User: The target is flagellar protein FliT: MSQALQRIEQTREALIDALAERNWDAIGELDSACRACVDEVLTEAPIDEEALRTHLESLLAVYKDLLTVTMGERQAIVDEMSQINQAKSAAKVYHLFG

The starting binder is an antibody Fv: VH: QVQLVQSGAEVKKPGASVKVSCKASGYLFSLFIINWMRQAPGQGLEWMGWIRADDGETTYADKFQGRVTFTLDTSISTAYMELSRLRSDDTAVYYCARKLSMDIDPFGLKWGQGTLVTVSS VL: DVVMTQSPLSLPVTLGQPASISCRSSQSLIDSDGYTYLHWYLQKPGQSPQLLIYLAGFKAWGVPDRFSGSGSGTDFTLKISRVEAEDVGVYYCMQSLQDPRTFGQGTKLEIK

Co-folded model of the target and the binder:
Amino acid sequence: MSQALQRIEQTREALIDALAERNWDAIGELDSACRACVDEVLTEAPIDEEALRTHLESLLAVYKDLLTVTMGERQAIVDEMSQINQAKSAAKVYHLFG
Amino acid sequence: QVQLVQSGAEVKKPGASVKVSCKASGYLFSLFIINWMRQAPGQGLEWMGWIRADDGETTYADKFQGRVTFTLDTSISTAYMELSRLRSDDTAVYYCARKLSMDIDPFGLKWGQGTLVTVSS
Amino acid sequence: DVVMTQSPLSLPVTLGQPASISCRSSQSLIDSDGYTYLHWYLQKPGQSPQLLIYLAGFKAWGVPDRFSGSGSGTDFTLKISRVEAEDVGVYYCMQSLQDPRTFGQGTKLEIK
Repeated sequence: MSQALQRIEQTREALIDALAERNWDAIGELDSACRACVDEVLTEAPIDEEALRTHLESLLAVYKDLLTVTMGERQAIVDEMSQINQAKSAAKVYHLFG
Repeated sequence: QVQLVQSGAEVKKPGASVKVSCKASGYLFSLFIINWMRQAPGQGLEWMGWIRADDGETTYADKFQGRVTFTLDTSISTAYMELSRLRSDDTAVYYCARKLSMDIDPFGLKWGQGTLVTVSS
Repeated sequence: DVVMTQSPLSLPVTLGQPASISCRSSQSLIDSDGYTYLHWYLQKPGQSPQLLIYLAGFKAWGVPDRFSGSGSGTDFTLKISRVEAEDVGVYYCMQSLQDPRTFGQGTKLEIK
């Protein structure tokens, strides 16, 4: 049965597209789909275990890219918040809100 | 989901050996690295080593080297841990846990239910 | 071997209050790939450990948003923003950078 291979490829392609577009809403749903896909793959009887292993490895390599991008975005958010806090501190000196 | 089902509780005398089984449900057992941990009553987790399901390669923590042996029966997707020359301080719950043999495994260890081994005189 | 040291070892908490658990490793857990190989597990009473946080700061699937992990290098923190009754158990940090894989001593979280 090639359903598992097809799900892996569909999930991988969707993840690549969402990462390229930085579509964070889609990435969150794809994270859940990827985890479900891996679980299903491990529970279905494969016709070709070697092919399935290779495709699964390809999916998880893209998932590794998801983690890298996510880590970079978390750092960018932290940096932005630090700049906002500094601006608020400066504004507090000159423009007190009571 | 892939489940890990371990063999039942054991009571042993000092000097004996125990063999705990760990059966994985589902498929692609060859992608698993089976880790073994133990937890003495009221104590923390202690890593004992791992075995790769595809080729049987093992690593044992130094503390257990020479007393522990990991084996596989791939035809039934089962891993085994045998601990010899048991002492009373080997009384513990023994866990198997699998991970995927990938550089990054975002799913982490999936643990079996544990097997209590009691060593008493 | 990489020594993992947790504090506190016992953590009584009032329901709804925050909790914070510290973990220190004897050497850096950052690999050449840039990832930090530090993970947090929760062992609820009578259960096997379950993954909460992997690679220092990523929540495992299904883990509530009130859990977060932070830190890099050798100093790590697990935070629970509002403790619930289901959070009772023993929390372990674990490093997977080097064999032997090693755990912290555990932090027992209890409701006061």

How does it sit on the target?

Advisor: The structures here are models, so every effect on binding is a prediction rather than a measurement. Numbering is sequential along each chain and follows no antibody scheme.

The Fv lies across FliT's helices. Heavy-chain CDR-H1 meets target L42 and the nearby loop, while CDR-H3 contacts target R35, V38, L42 and the stretch from L56 to L67. The light chain continues along that stretch to target R74 and also reaches R35.

User: What does heavy-chain D54R do?

Advisor: The calculation has no preference, so the starting design remains the incumbent, the best so far. Neither aspartate nor arginine at this CDR-H2 position keeps hold of the target, which probably explains why reversing the charge matters so little.

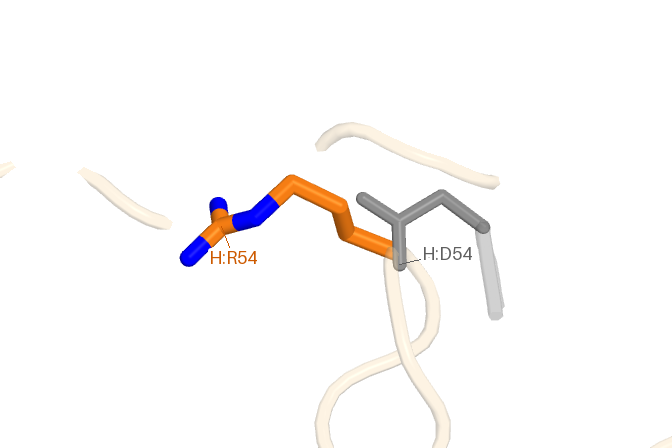
Heavy-chain D54R, with the old side chain gray and the new one orange; target residues, blue in other close-ups, are too distant to appear. Each close-up shows one of several predicted models, with close polar atoms joined by dashes; a bond that most other predictions lack is treated as absent in the text.

User: And heavy-chain Y27F?

Advisor: This mutant is disfavored and set aside. Both rings in CDR-H1 lie against target T43, E44, A45 and P46, and the backbone hydrogen bond to target L42 survives. Only the hydroxyl goes, and the contacts do not explain the cost.

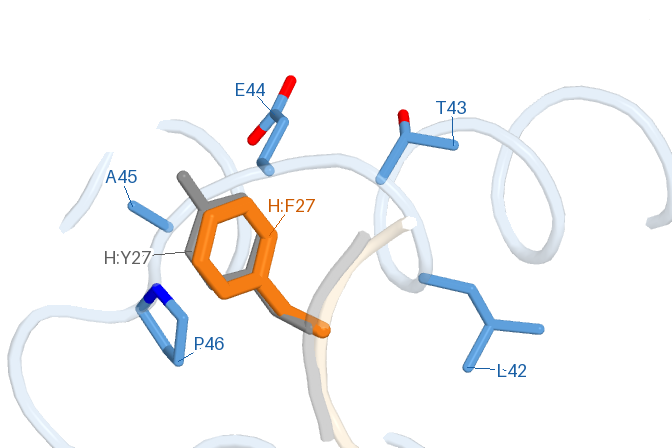
Heavy-chain Y27F beside target L42 through P46.

User: What about light-chain Y35F?

Advisor: The calculation favors it, making it the incumbent. The CDR-L1 tyrosine hydrogen-bonds to target T68 and the backbone of K64, while resting against K64, L67 and M71. Phenylalanine gives up those bonds but touches all four residues. The ring's packing seems to be what counts, and the hydroxyl's bonds may not repay the cost of taking it out of water.

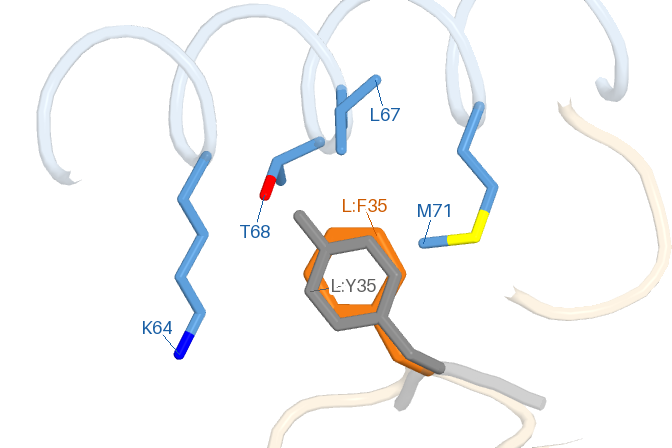
Light-chain Y35F with target K64, L67, T68 and M71.

User: How does light-chain G57M fare?

Advisor: It comes out about level, and glycine stays. The backbone of this CDR-L2 glycine hydrogen-bonds to target R74, whereas methionine leans on target M71 and R74. The new packing may simply offset the lost bond.

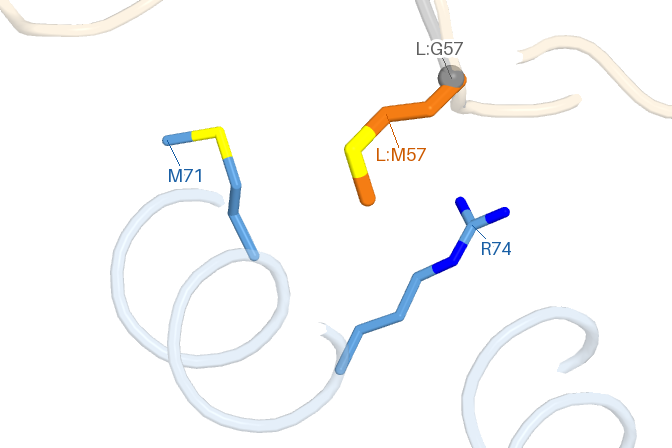
Light-chain G57M with target M71 and R74.

User: What happens with heavy-chain L28P?

Advisor: It is neither favored nor disfavored, so leucine is kept. In CDR-H1, leucine touches target L42 and E49, while proline keeps E49 and exchanges L42 for P46 and L52. Heavy-chain V2 also loses target L42. This looks like an even trade between neighboring nonpolar contacts.

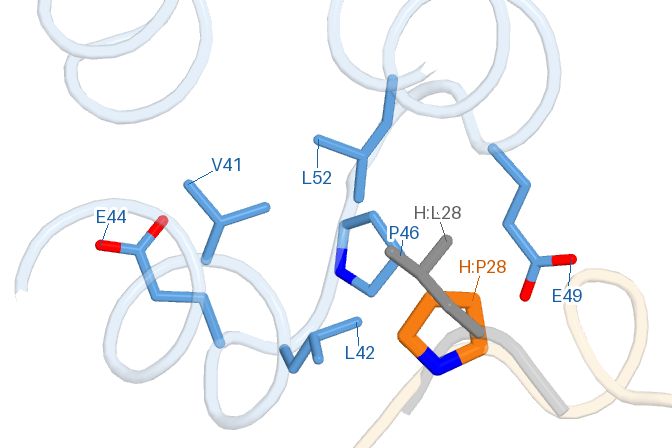
Heavy-chain L28P among target L42, P46, E49 and L52.

User: And light-chain F35Q?

Advisor: The calculation disfavors it, leaving phenylalanine in place. Glutamine hydrogen-bonds to target T68 and still touches L67, but loses the ring's packing against K64 and M71. Light-chain G57 and F58 also let go of target R74. Both tyrosine and glutamine bond to T68 and both trail phenylalanine, suggesting that this site rewards nonpolar coverage over hydrogen bonding.

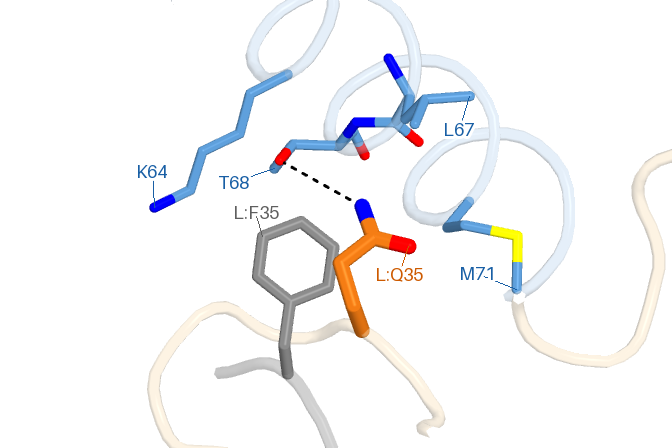
Light-chain F35Q with target K64, L67, T68 and M71.

User: What does light-chain F58V do?

Advisor: It is disfavored, and the incumbent stands. The CDR-L2 phenylalanine spans target L67, T70 and R74, while valine meets L67 and M71. The bond from light-chain G57 to target R74 disappears too. A short, branched side chain probably cannot cover enough of this helix.

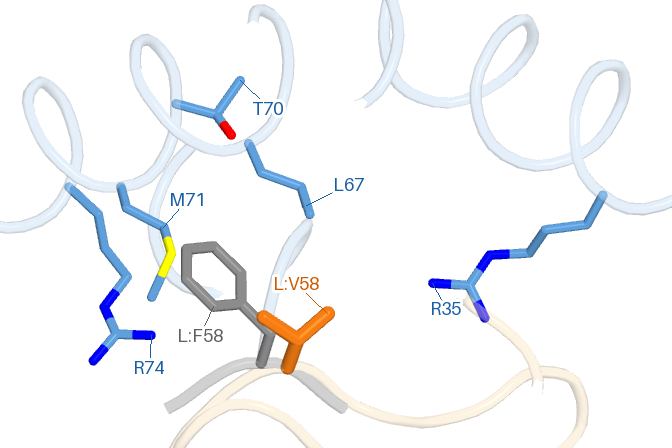
Light-chain F58V near target L67, T70, M71 and R74.

User: How about heavy-chain L31F?

Advisor: This mutation is favored and joins light-chain Y35F in the incumbent. Leucine at this CDR-H1 position contacts only target R53. Phenylalanine keeps that contact and adds target L52 and L56, so the larger ring plausibly buries a hydrophobic patch beyond leucine's reach.

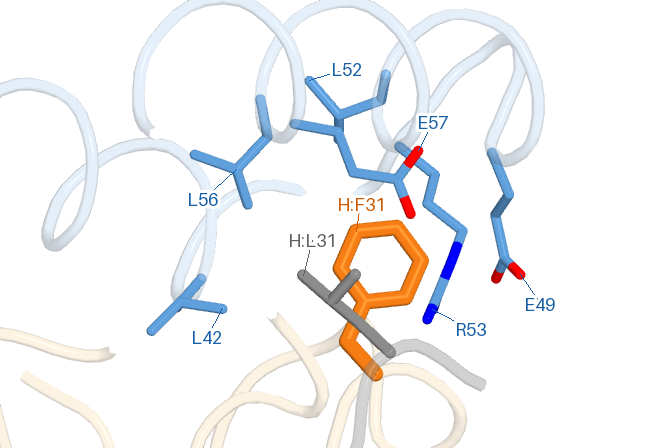
Heavy-chain L31F with target residues including L52, R53 and L56.

User: And heavy-chain S30T?

Advisor: The calculation finds little difference, so serine remains. Serine in CDR-H1 only grazes target E49 and R53. With threonine, the backbone hydrogen-bonds to R53, while light-chain K59 loses contact with target F97 and G98 at the chain's end. The new bond brings no evident net benefit.

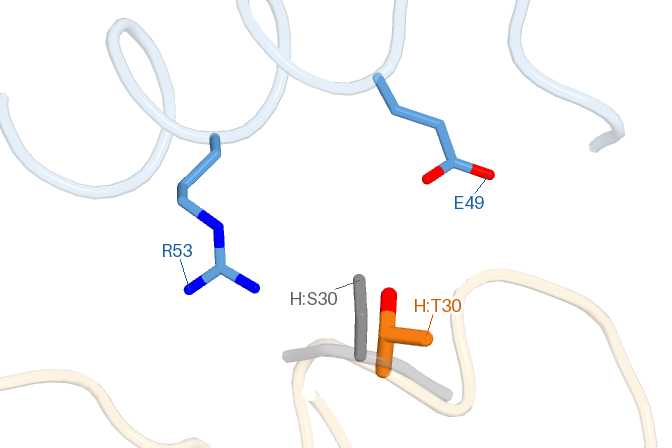
Heavy-chain S30T beside target E49 and R53.

User: What does heavy-chain D54R do on this incumbent?

Advisor: The result is neutral, and it is not adopted. Aspartate now brushes target R53, and arginine puts a like charge near it. Heavy-chain S101 loses its bond to R53 and light-chain W61 loses contacts with target D31 and C34, while light-chain Y54 gains a bond to target R35. Water may screen the repulsion at this edge of the interface.

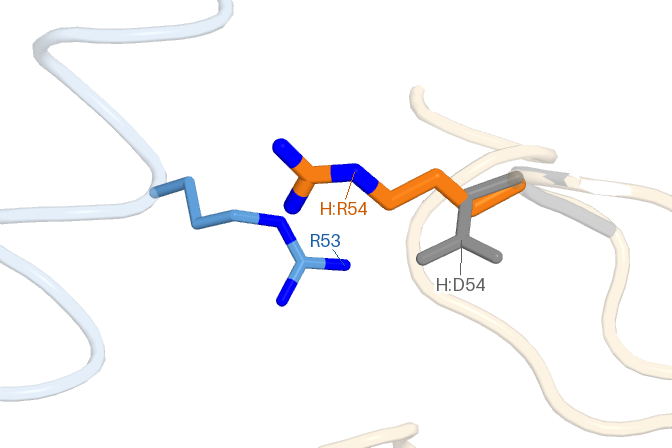
Heavy-chain D54R near target R53.

User: What about heavy-chain D105L?

Advisor: The calculation favors this mutant, and it becomes the incumbent. The CDR-H3 aspartate has no lasting target contact, whereas leucine settles against target Y63 and K64. Its neighbors adjust: heavy-chain D103 gains target L60, and heavy-chain F107 gains target C34 and Y63. Heavy-chain V2, S101 and P106 lose contacts with target L42, R53 and Y63, respectively. The likely benefit is replacing an unpartnered charge with a side chain suited to an aromatic ring and lysine's hydrocarbon stem.

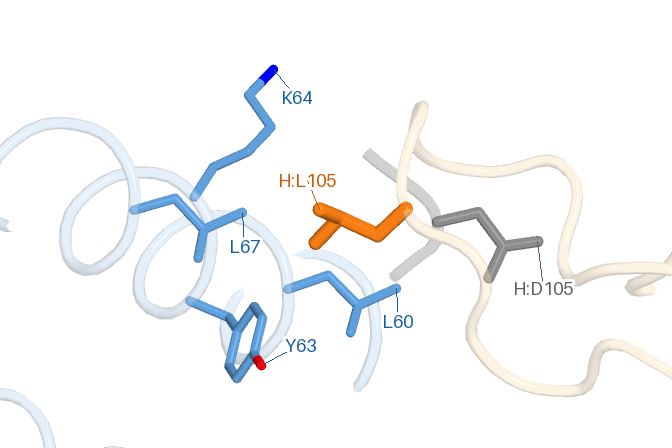
Heavy-chain D105L with target L60, Y63, K64 and L67.

User: And heavy-chain D54R with that leucine present?

Advisor: Again the calculation is indifferent, and aspartate stays. A glancing contact with target R53 gives way to neighboring positive charges. Elsewhere, heavy-chain F107 picks up target R35, and light-chain W61 exchanges its target D31 bond and Y63 contact for S32. The charge at heavy-chain position 54 appears to matter little.

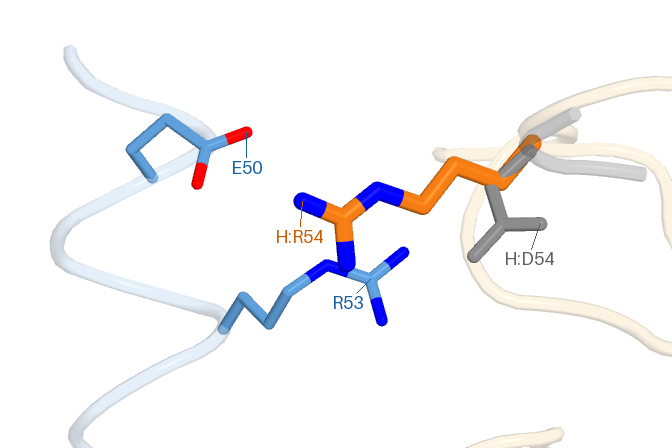
Heavy-chain D54R near target E50 and R53.

User: How does light-chain I30V fare?

Advisor: It roughly ties with the incumbent and is not carried forward. Neither side chain at this CDR-L1 position steadily engages FliT, so trimming one carbon presumably costs little. Heavy-chain F107 and light-chain W61 shift just as in the previous mutant, suggesting that those shifts are not specific to either mutation.

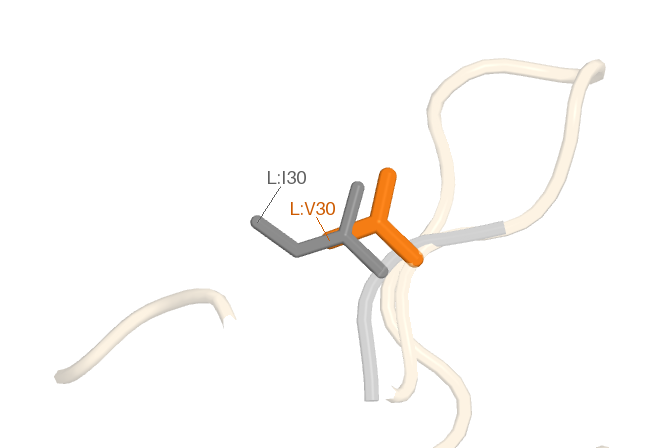
Light-chain I30V, with no target residue near enough to show.

User: What about heavy-chain S30T in this background?

Advisor: Neither version is favored, so serine is retained. Both residues merely skim target E49 and R53, and the backbone bond seen earlier does not form. Heavy-chain F107 again gains target R35, and light-chain W61 loses its target D31 bond and Y63 contact. Threonine's extra methyl apparently finds little to cover.

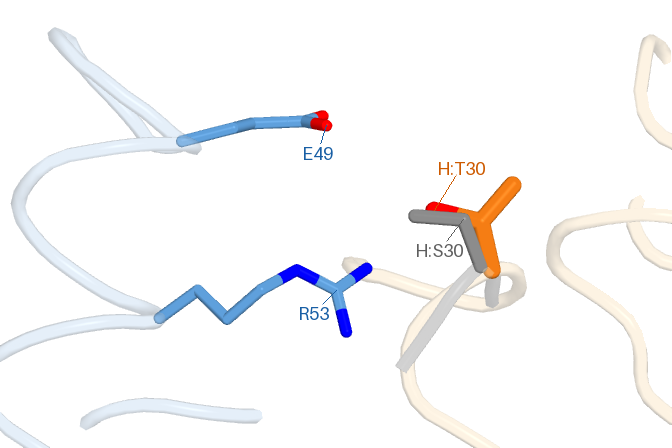
Heavy-chain S30T with target E49 and R53.

User: And heavy-chain L100N?

Advisor: It is disfavored by the calculation, and leucine stays. This CDR-H3 leucine rests on target L42, while asparagine touches L60 instead. Heavy-chain F31, M102 and D103 lose target L52, L56 and L60, respectively, and light-chain gains at target T68 and F97 do not compensate. A polar amide probably unsettles this leucine-rich patch.

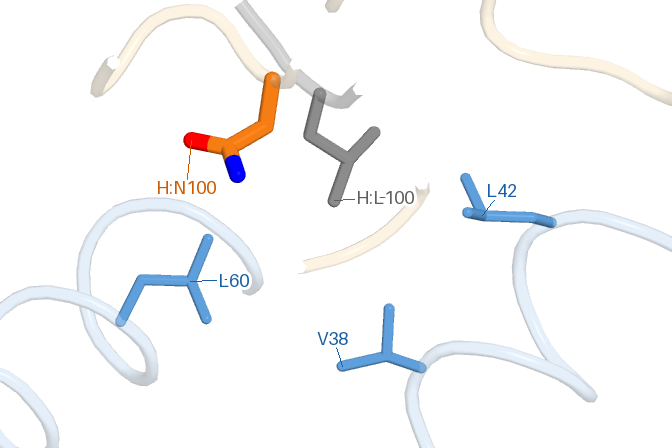
Heavy-chain L100N with target V38, L42 and L60.

User: Which design is best overall?

Advisor: The one carrying light-chain Y35F with heavy-chain L31F and D105L. The calculation favors it over the start by a large margin, and its interface is predicted with confidence.

Its sequence is: VH: QVQLVQSGAEVKKPGASVKVSCKASGYLFSFFIINWMRQAPGQGLEWMGWIRADDGETTYADKFQGRVTFTLDTSISTAYMELSRLRSDDTAVYYCARKLSMDILPFGLKWGQGTLVTVSS VL: DVVMTQSPLSLPVTLGQPASISCRSSQSLIDSDGFTYLHWYLQKPGQSPQLLIYLAGFKAWGVPDRFSGSGSGTDFTLKISRVEAEDVGVYYCMQSLQDPRTFGQGTKLEIK

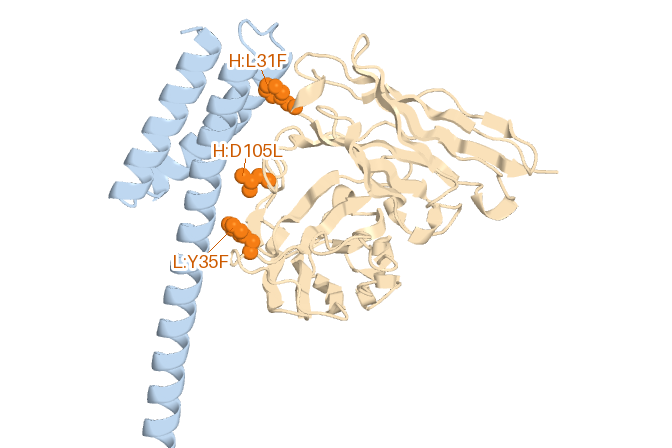
The final complex, with FliT pale blue, the binder pale orange and side chains that differ from the start as orange spheres.

User: What does FliT want from a binder?

Advisor: The predictions favor nonpolar coverage of its helices: phenylalanine at heavy-chain 31 against target L52, R53 and L56, leucine at heavy-chain 100 against target L42, and leucine at heavy-chain 105 against target Y63 and K64. Phenylalanines at light-chain 35 and 58 cover the target face from K64 to R74, and tyrosine is preferred at heavy-chain 27, beside the loop. Heavy-chain M102 and F107 add modeled packing, and heavy-chain D103 forms a salt bridge with target K64, though no mutant tests these three.

The predictions argue against polar replacements at light-chain 35 or heavy-chain 100, shrinking light-chain F58, and removing the hydroxyl of heavy-chain Y27. They show little gain from the peripheral mutations, or from adding a hydrogen bond alone.